# Fitting a helical minibinder to YbeY

A binder for this site on endoribonuclease YbeY, from Candidatus Woykebacteria, had to solve a problem of mixed chemistry. A helical patch of proline and isoleucine offered nonpolar surface, but it was bordered by charged side chains and by loops with exposed backbone. Covering such a patch also risks taking water from polar groups that then need new partners.

Target sequence: MFKVNCIIEPHYPVATKFLRSSVHKILDLLKMKSNTEVSVSIIGDRKMKLLNTQFASTTETTDVLSFSQIETMPASNFVDSVSSKYLYIGDIAISYPQAIKNAIKDEDLVDTAIQKLLVHGLLHLLGYDHQTPSDEMYMKKLHNNIMKELMVEEGV

Starting minibinder: MDEEFEELFEIIKEIRKVLKILKENGKKNDESDKKLRKKAKKLIFKLLTELEDLREEIEEIEDDDDDDDDDAKKYAEPYRALGDLNNELVRR

Predicted starting complex, target first:
């Protein structure tokens, strides 16, 4: 249904099926078309810092980065993407150590902390931004509603 | 074997000791429980920091050699323990 590519640095204990099922549920809740494709990477702070420096013009690490394919596609490449089996919307990179720091700080299970970052990254990837105060409020409400649905299904 | 891993496991042992005391106290949220929870959070954060520092240092050394498979296995267990300890604290 959805195509979810997972790239996990091997020392981090994150199951591929956990990432795939979480993203599948989030995309379902967002009413995305079934031919949607996305990539998710679980990386460390050093690699995240390099990515953040290269693409966000900062030398600090962060917990999640999104790289939208839709915004960067030329018109001819966009037509080719639409004619393919899957529409690739982009990449999300999550820092595992930052996810753990969030889990400690917020007193969350590790899986919940990762899911919070997945939701945030996917919303950002799809163009839900905080450019105005009302956009920020809507994104926060949407994030919280998605998290509620995820927590009900996995329990606590 | 490795001295640095021995230090990591000592931190893990200390976290487990604190979690055992919290379990024995039950789920009463008095001042001593709050101090113990804060101590556990600090130790878990320290474990993460030390584990990341150690991994980073060793990975810089190994770029040219074929020993990298053993190091990935070494770090998987401590990272799993780290997550399990956090989750145990949250559930307490």
């Amino acid at each position: 249904m959805f195509k979810v590519n997972c790239i996990i640095e091997p020392h981090y204990p994150v199951a591929t099926k956990f990432l795939r099922s979480s993203v599948h549920k989030i995309l379902d809740l967002l009413k995305m078309k079934s031919n949607t494709e996305v990539s998710v990477s679980i990386i460390g702070d050093r690699k995240m810092k390099l990515l953040n420096t290269q693409f966000a013009s900062t030398t600090e690490t962060t917990d999640v980065l999104s790289f939208s394919q839709i915004e960067t596609m030329p018109a001819s490449n966009f037509v080719d993407s639409v004619s393919s089996k899957y529409l690739y919307i982009g990449d999300i990179a999550i820092s595992y150590p930052q996810a753990i720091k969030n889990a400690i700080k917020d007193e969350d299970l590790v899986d919940t902390a990762i899911q919070k970052l997945l939701v945030h990254g996917l919303l950002h990837l799809l163009g839900y931004d905080h450019q105005t105060p009302s956009d920020e409020m809507y994104m926060k409400k949407l994030h919280n509603n998605i998290m509620k649905e995820l927590m009900v299904e996995e329990g606590v | 074997m490795d001295e640095e891993f021995e230090e990591l496991f000592e931190i893990i042992k200390e976290i487990r000791k604190v979690l055992k005391i919290l379990k024995e106290n039950g789920k009463k949220n008095d001042e001593s429980d709050k101090k113990l929870r804060k101590k556990a959070k600090k130790l878990i954060f320290k474990l993460l920091t030390e584990l990341e520092d150690l991994r980073e240092e060793i990975e810089e050394i190994e770029d040219d050699d074929d020993d990298d498979d053993d190091d990935a296995k070494k770090y998987a267990e401590p990272y799993r323990a780290l997550g399990d300890l956090n989750n145990e604290l949250v559930r307490r």

All structures and outcomes here were computed, with effects judged by comparing predicted complexes, and nothing was measured. Each design was made by swapping binder residues in the parent, the best design up to that point, and was compared with it.

## The faces of binder helices 2 and 3

Swapping Tyr79 to Leu and Arg80 to Leu left the modelled interaction about as strong as before. Tyr79 had rested against the target's His11, Tyr12, Pro13 and Tyr96. Leu79 met the target's Pro97 and Ile100 instead, Leu80 settled on its Pro13, and the whole binder shifted. New nonpolar contacts may have offset those lost. The starting design remained the parent.

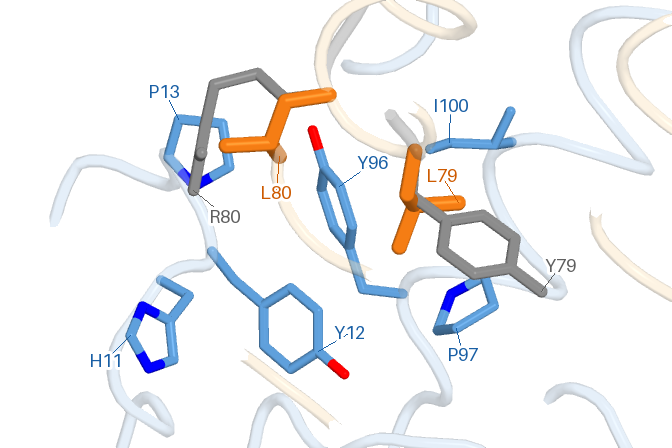
Tyr79 to Leu and Arg80 to Leu near the target's His11, Tyr12, Pro13 and Pro97, with the old binder laid onto the new pose, old side chains in gray, new ones in orange and target residues in blue. The close-ups each come from a single predicted structure, whose polar contacts are dashed; the discussion ignores those that don't recur across predictions.

With Lys41 to Gln, Leu48 to Arg and Glu56 to Asp, the modelled interaction became far weaker. Gln41 could not keep the salt bridge to the target's Glu107, and Asp56 lost a faint contact with its Arg46. Arg48 hydrogen-bonded to the backbone of the target's Pro97, but put a positive charge beside its Ile100 and Lys101, where leucine had fitted. Both the lost bridge and the added charge were plausible costs.

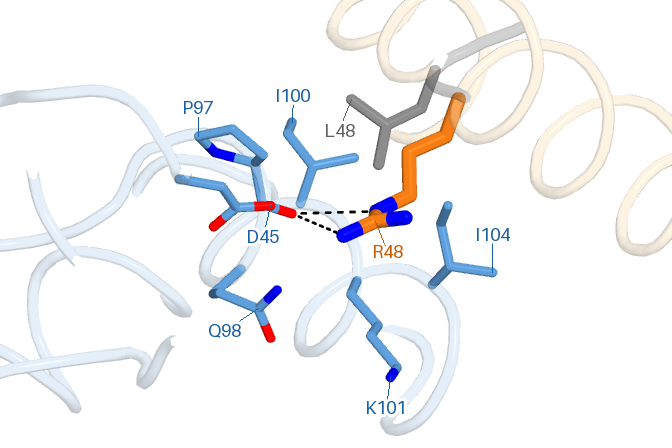
Leu48 to Arg beside the target's Pro97, Ile100, Lys101 and Ile104.

Pairing Glu56 to Asp with Tyr79 to Ile weakened the modelled interaction. Ile79 still reached the target's Tyr12 and Tyr96 but left its His11 and Pro13, without finding the alternative contacts that leucine had. Asp56 again had no lasting partner, so either swap could have contributed.

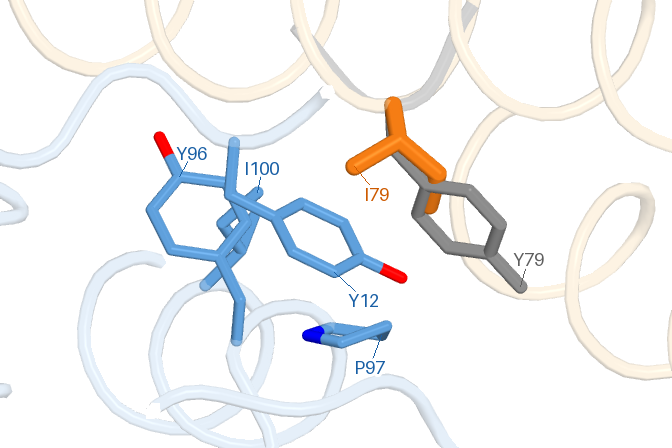
Tyr79 to Ile near the target's Tyr12 and Tyr96, with the old binder laid onto the new pose.

Glu56 to Asp and Asn87 to Arg also gave a weaker modelled interaction. Asn87 had hydrogen-bonded to the backbone of the target's Val110, whereas Arg87 only leaned on the neighbouring Leu109. Binder residues Asn86 and Arg91 lost contacts with this loop too. A new hydrogen bond from the backbone of Asp56 to the target's Arg46, and a salt bridge from binder Arg55 to target Glu9, apparently did not compensate.

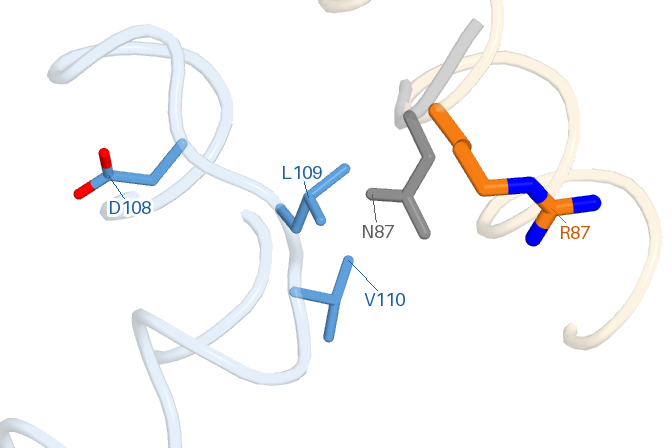
Asn87 to Arg beside the target's Asp108, Leu109 and Val110.

A design carrying Glu52 to Met, Arg55 to Trp and Arg91 to Val had a far weaker modelled interaction, and it could not be placed reliably on the target. In the parent, Glu52 hydrogen-bonded to the target's Tyr12, Arg55 to its His11 and Tyr12, and Arg91 lay against its Leu109. Removing the polar pair may have cost the binder an anchor, though there were no dependable new contacts to confirm this.

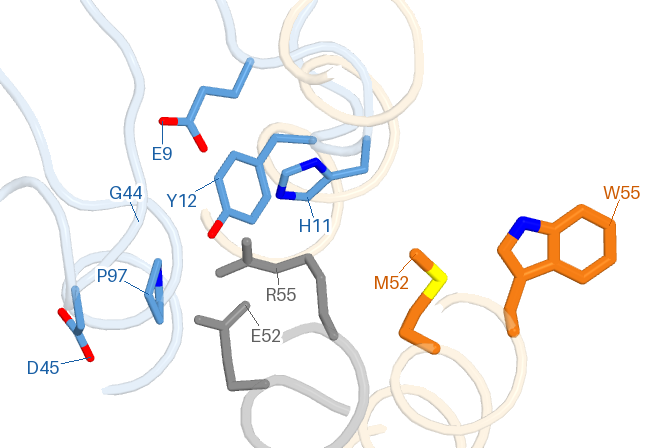
Glu52 to Met and Arg55 to Trp near the target's His11 and Tyr12, with the variant laid onto the parent's pose.

## Along the target's loops

The modelled interaction weakened after Phe45 to Tyr, Asn87 to Tyr and Val90 to Ile. Binder residue 45 kept its contacts with the target's Lys101 and Ile104, and residue 90 stayed on the target's loop from Glu107 to Leu109. Tyr87, however, lost the hydrogen bond to the target's Val110 backbone, and Asn86 and Arg91 again lost contacts. The resemblance to the Arg87 design suggested that long or bulky side chains fit poorly here.

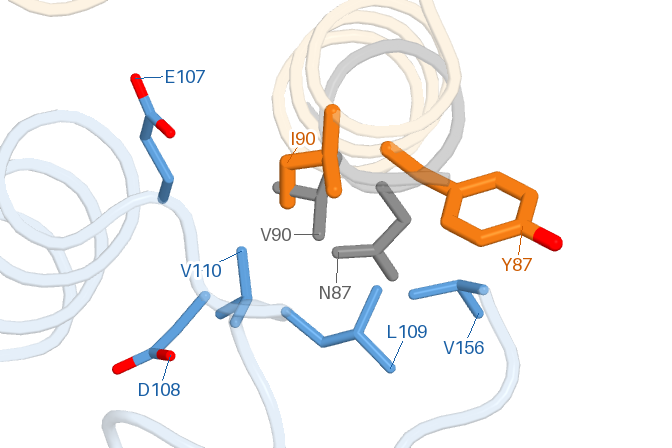
Val90 to Ile and Asn87 to Tyr against the target's Glu107, Asp108, Leu109 and Val110.

Glu56 to Gln together with Arg80 to Glu made no real difference to the modelled interaction. Gln56 only grazed the target's Arg46, as glutamate had, while Glu80 lay more fully against its Pro13. Neither position had formed a salt bridge, which may explain why changing their charges mattered so little.

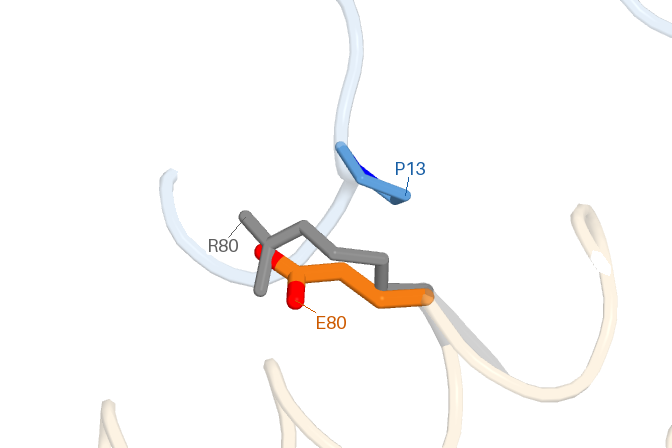
Arg80 to Glu beside the target's Pro13.

Combining Glu56 to Arg, Tyr79 to Leu and Asn87 to Met made the modelled interaction much weaker and left the binding position uncertain. Leu79 had been tolerated earlier in different company. Here it came with a positive charge near the target's Arg46 and a methionine unable to replace asparagine's hydrogen bond to the target's Val110. These possible costs could not be separated.

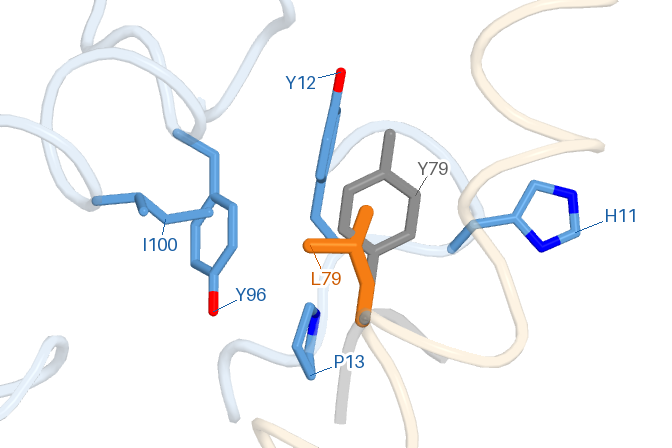
Tyr79 to Leu near the target's His11, Tyr12, Pro13 and Tyr96.

Phe45 to Gly and Val90 to Lys produced a weaker modelled interaction. Glycine left nothing to cover the target's Lys101 and Ile104, and it also tends to destabilize helices. Lys90 touched the target's Glu107 and Leu109 but lost its Asp108. Despite the acids nearby, the lysine formed no salt bridge.

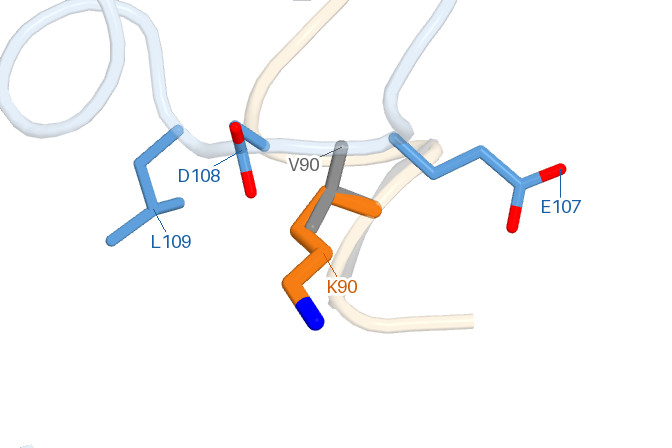
Val90 to Lys beside the target's Glu107, Asp108 and Leu109.

When Glu52 to Val, Arg55 to Tyr and Arg80 to Val were combined, the modelled interaction became far weaker, with no trustworthy placement of the binder. Arg80 had only brushed the target's Pro13, whereas Glu52 and Arg55 had supplied the hydrogen bonds to its His11 and Tyr12. Replacing that pair was again the likelier cause.

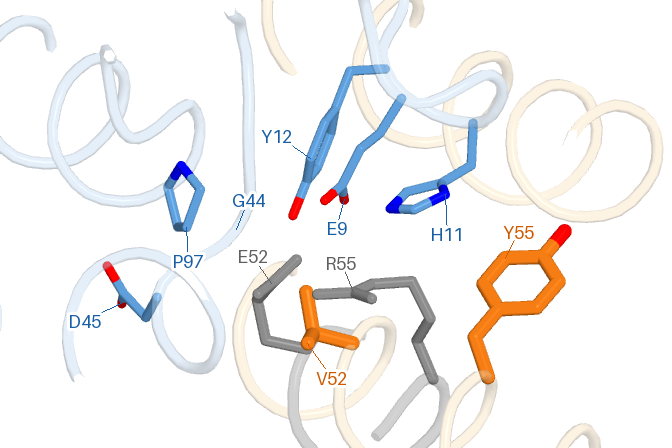
Glu52 to Val and Arg55 to Tyr near the target's Glu9, His11 and Tyr12, with the variant laid onto the parent's pose.

The modelled interaction held roughly steady with Glu60 to Asp, Asn87 to Asp and Arg91 to Ile. Asp60 turned a faint contact with the target's Arg46 into a salt bridge, while Ile91 drew away from its Leu109. Asp87, nearly the same shape as asparagine, kept the hydrogen bond to the target's Val110 backbone, supporting the idea that a short polar side chain suits this position. None of the swaps so far had been carried forward.

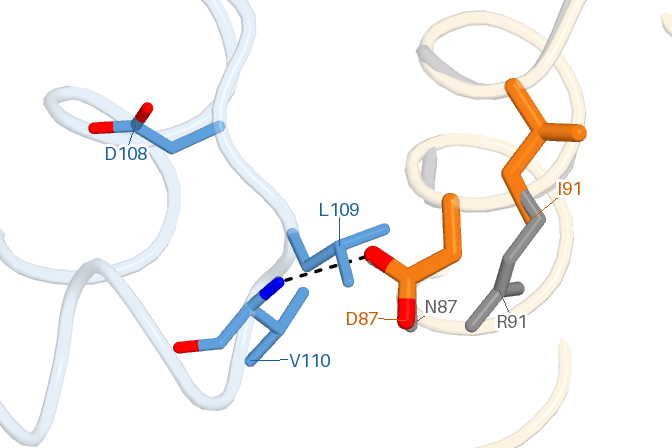
Asn87 to Asp and Arg91 to Ile beside the target's Asp108, Leu109 and Val110.

## The central patch and its borders

Leu48 to Val, Glu59 to Leu and Ala72 to Trp strengthened the modelled interaction. Val48 kept leucine's contacts with the target's Pro97, Ile100 and Lys101, and residue 59 traded a marginal contact with its His11 for one with its Arg46. Trp72 spread over the target's Pro10 and His11, which alanine had scarcely reached, and binder Arg55 gained a salt bridge to target Glu9. The broad tryptophan ring was an appealing explanation, although it was never tested alone. This design became the parent.

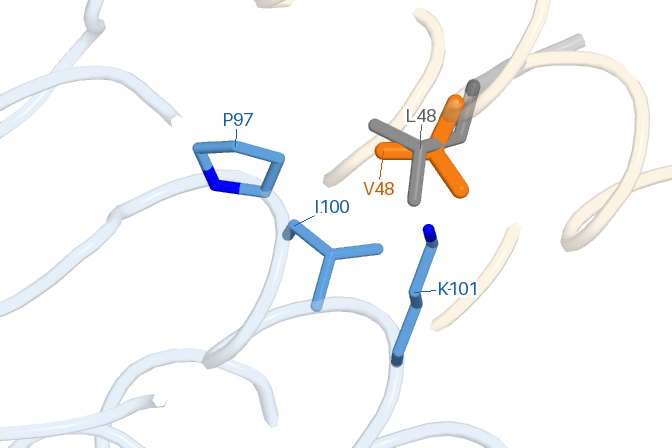
Leu48 to Val against the target's Pro97, Ile100 and Lys101.

From this parent, Asn86 to His and Asn87 to Gln gave a weaker modelled interaction. His86 kept the hydrogen bond to the target's Asp108 backbone and added one to the backbone of its Ala103, while moving from its Val110 toward Ala103 and Ile104. Gln87, just one carbon longer than asparagine, lost the bond to the target's Val110 backbone. The right reach seemed to matter as well as polarity.

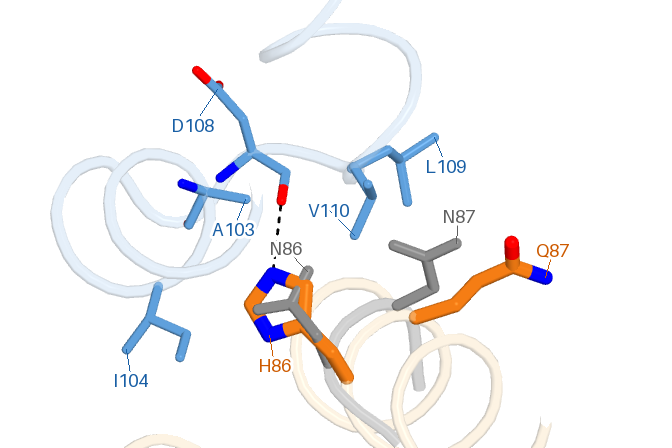
Asn86 to His and Asn87 to Gln near the target's Ala103, Ile104, Asp108 and Val110.

Introducing Lys41 to Ser and Arg55 to Lys weakened the modelled interaction. Ser41 was too short to bridge to the target's Glu107 and hardly reached its Ile104. Lys55 preserved the salt bridge to the target's Glu9 and the hydrogen bonds to its His11 and Tyr12, but lost a bond to its Pro10 backbone and the close fit against Tyr12. Arginine's flat, branched tip can serve more partners than lysine's amine, though the loss at position 41 may have mattered as much.

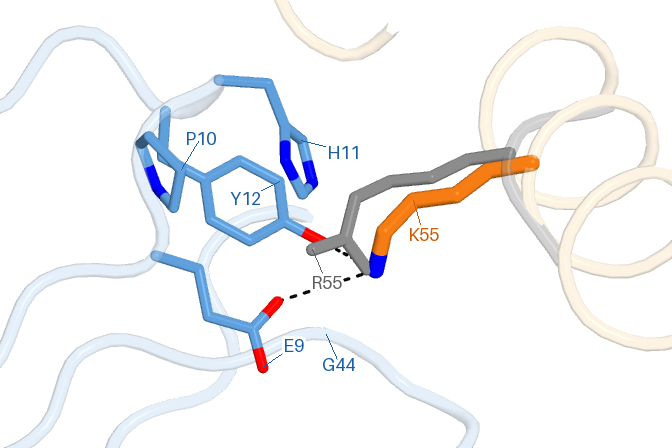
Arg55 to Lys beside the target's Glu9, Pro10, His11 and Tyr12.

The modelled interaction grew stronger with Arg80 to Val and Arg92 to Leu. Val80 sat against the target's Pro13, a natural nonpolar pairing, while residue 92 had no persistent target contact before or after. Leucine and glutamate at position 80 had also reached that proline in designs that gained nothing, so the contacts did not fully explain the result. Both swaps were kept in the new parent.

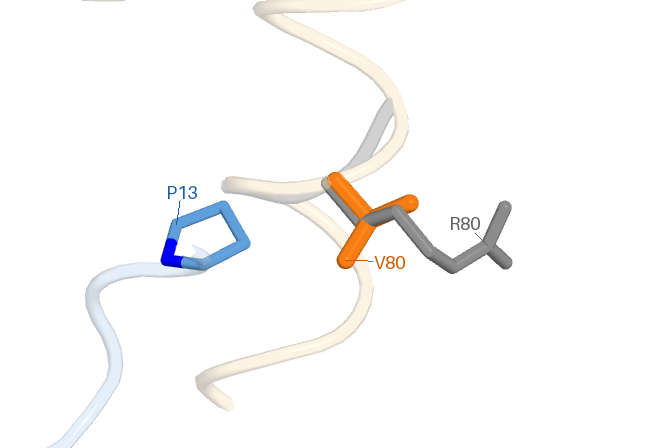
Arg80 to Val against the target's Pro13.

Glu52 to Phe, Glu56 to Ser and Leu82 to Met left the modelled interaction far weaker. Phe52 removed a like charge near the target's Asp45 and touched its Tyr12, Tyr96 and Pro97, but gave up the hydrogen bond to Tyr12. Ser56 lost the bond that Glu56 made in this parent to the target's Arg46 backbone. Met82 kept the target's Ile100 and reached its Tyr96, while binder residues Val48, Tyr75 and Tyr79 each lost contact area. The added nonpolar bulk may have disturbed the fit without repaying the lost bonds.

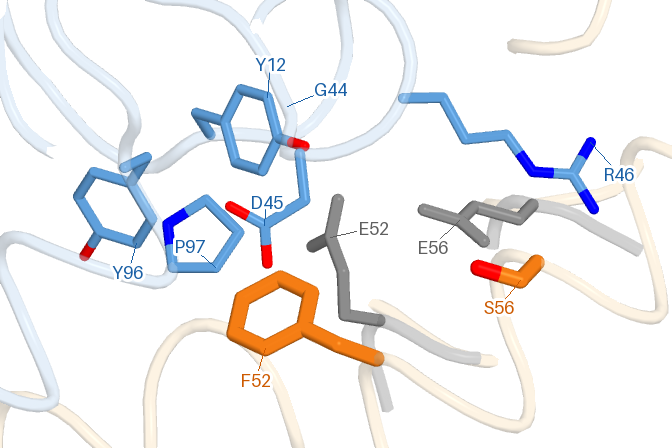
Glu52 to Phe and Glu56 to Ser near the target's Tyr12, Asp45, Arg46 and Pro97.

With Val48 to Lys, Asn86 to Asp and Val90 to Ile, the modelled interaction became much weaker and no binding position was convincing. In the parent's arrangement, Lys48 would bring charge to the target's Pro97, Ile100 and Lys101. Asp86 would lack the amide that can donate a hydrogen bond to the target's Asp108 backbone, and Ile90 would add bulk against the same loop. Any of these could have contributed, and the parent was retained.

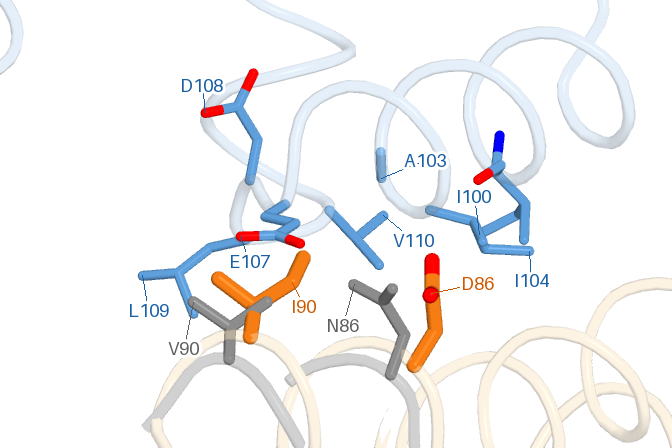
Asn86 to Asp and Val90 to Ile near the target's Glu107 to Val110 loop, with the variant laid onto the parent's pose.

## The whole interface

The best design carried Leu48 to Val, Glu59 to Leu, Ala72 to Trp, Arg80 to Val and Arg92 to Leu. Its interface was predicted with confidence, and its modelled interaction was stronger than that of the starting design.

Final sequence: MDEEFEELFEIIKEIRKVLKILKENGKKNDESDKKLRKKAKKLIFKLVTELEDLREEILEIEDDDDDDDDDWKKYAEPYVALGDLNNELVRL

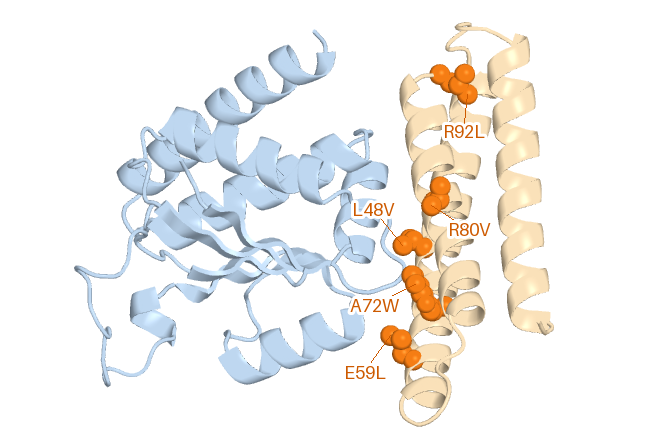
The final complex, with the target in pale blue, the binder in pale orange and side chains that differ from the start as orange spheres.

Because swaps always came in groups, the preferences for single positions were inferences. Over the target's Pro97, Ile100 and Ile104, the predictions favored nonpolar cover from binder Ile44, Phe45, Val48 and Leu82, with Lys41 bridging to the target's Glu107. At the target's loop from Glu9 to Pro13, they favored hydrogen bonds from binder Glu52 and Arg55, surrounded by Trp72, Tyr79 and Val80. At its loop from Glu107 to Val110, they favored short polar residues that reach the backbone, Asn86 and either Asn or Asp at 87, beside a compact Val90.

The predictions argued against a positive charge at binder position 48, glycine at 45, a shorter neutral residue at 41, longer side chains at 87, and trading the polar pair at 52 and 55 for hydrophobic residues. They favored adding nonpolar contact at the rim while leaving the hydrogen bonds to both loops intact.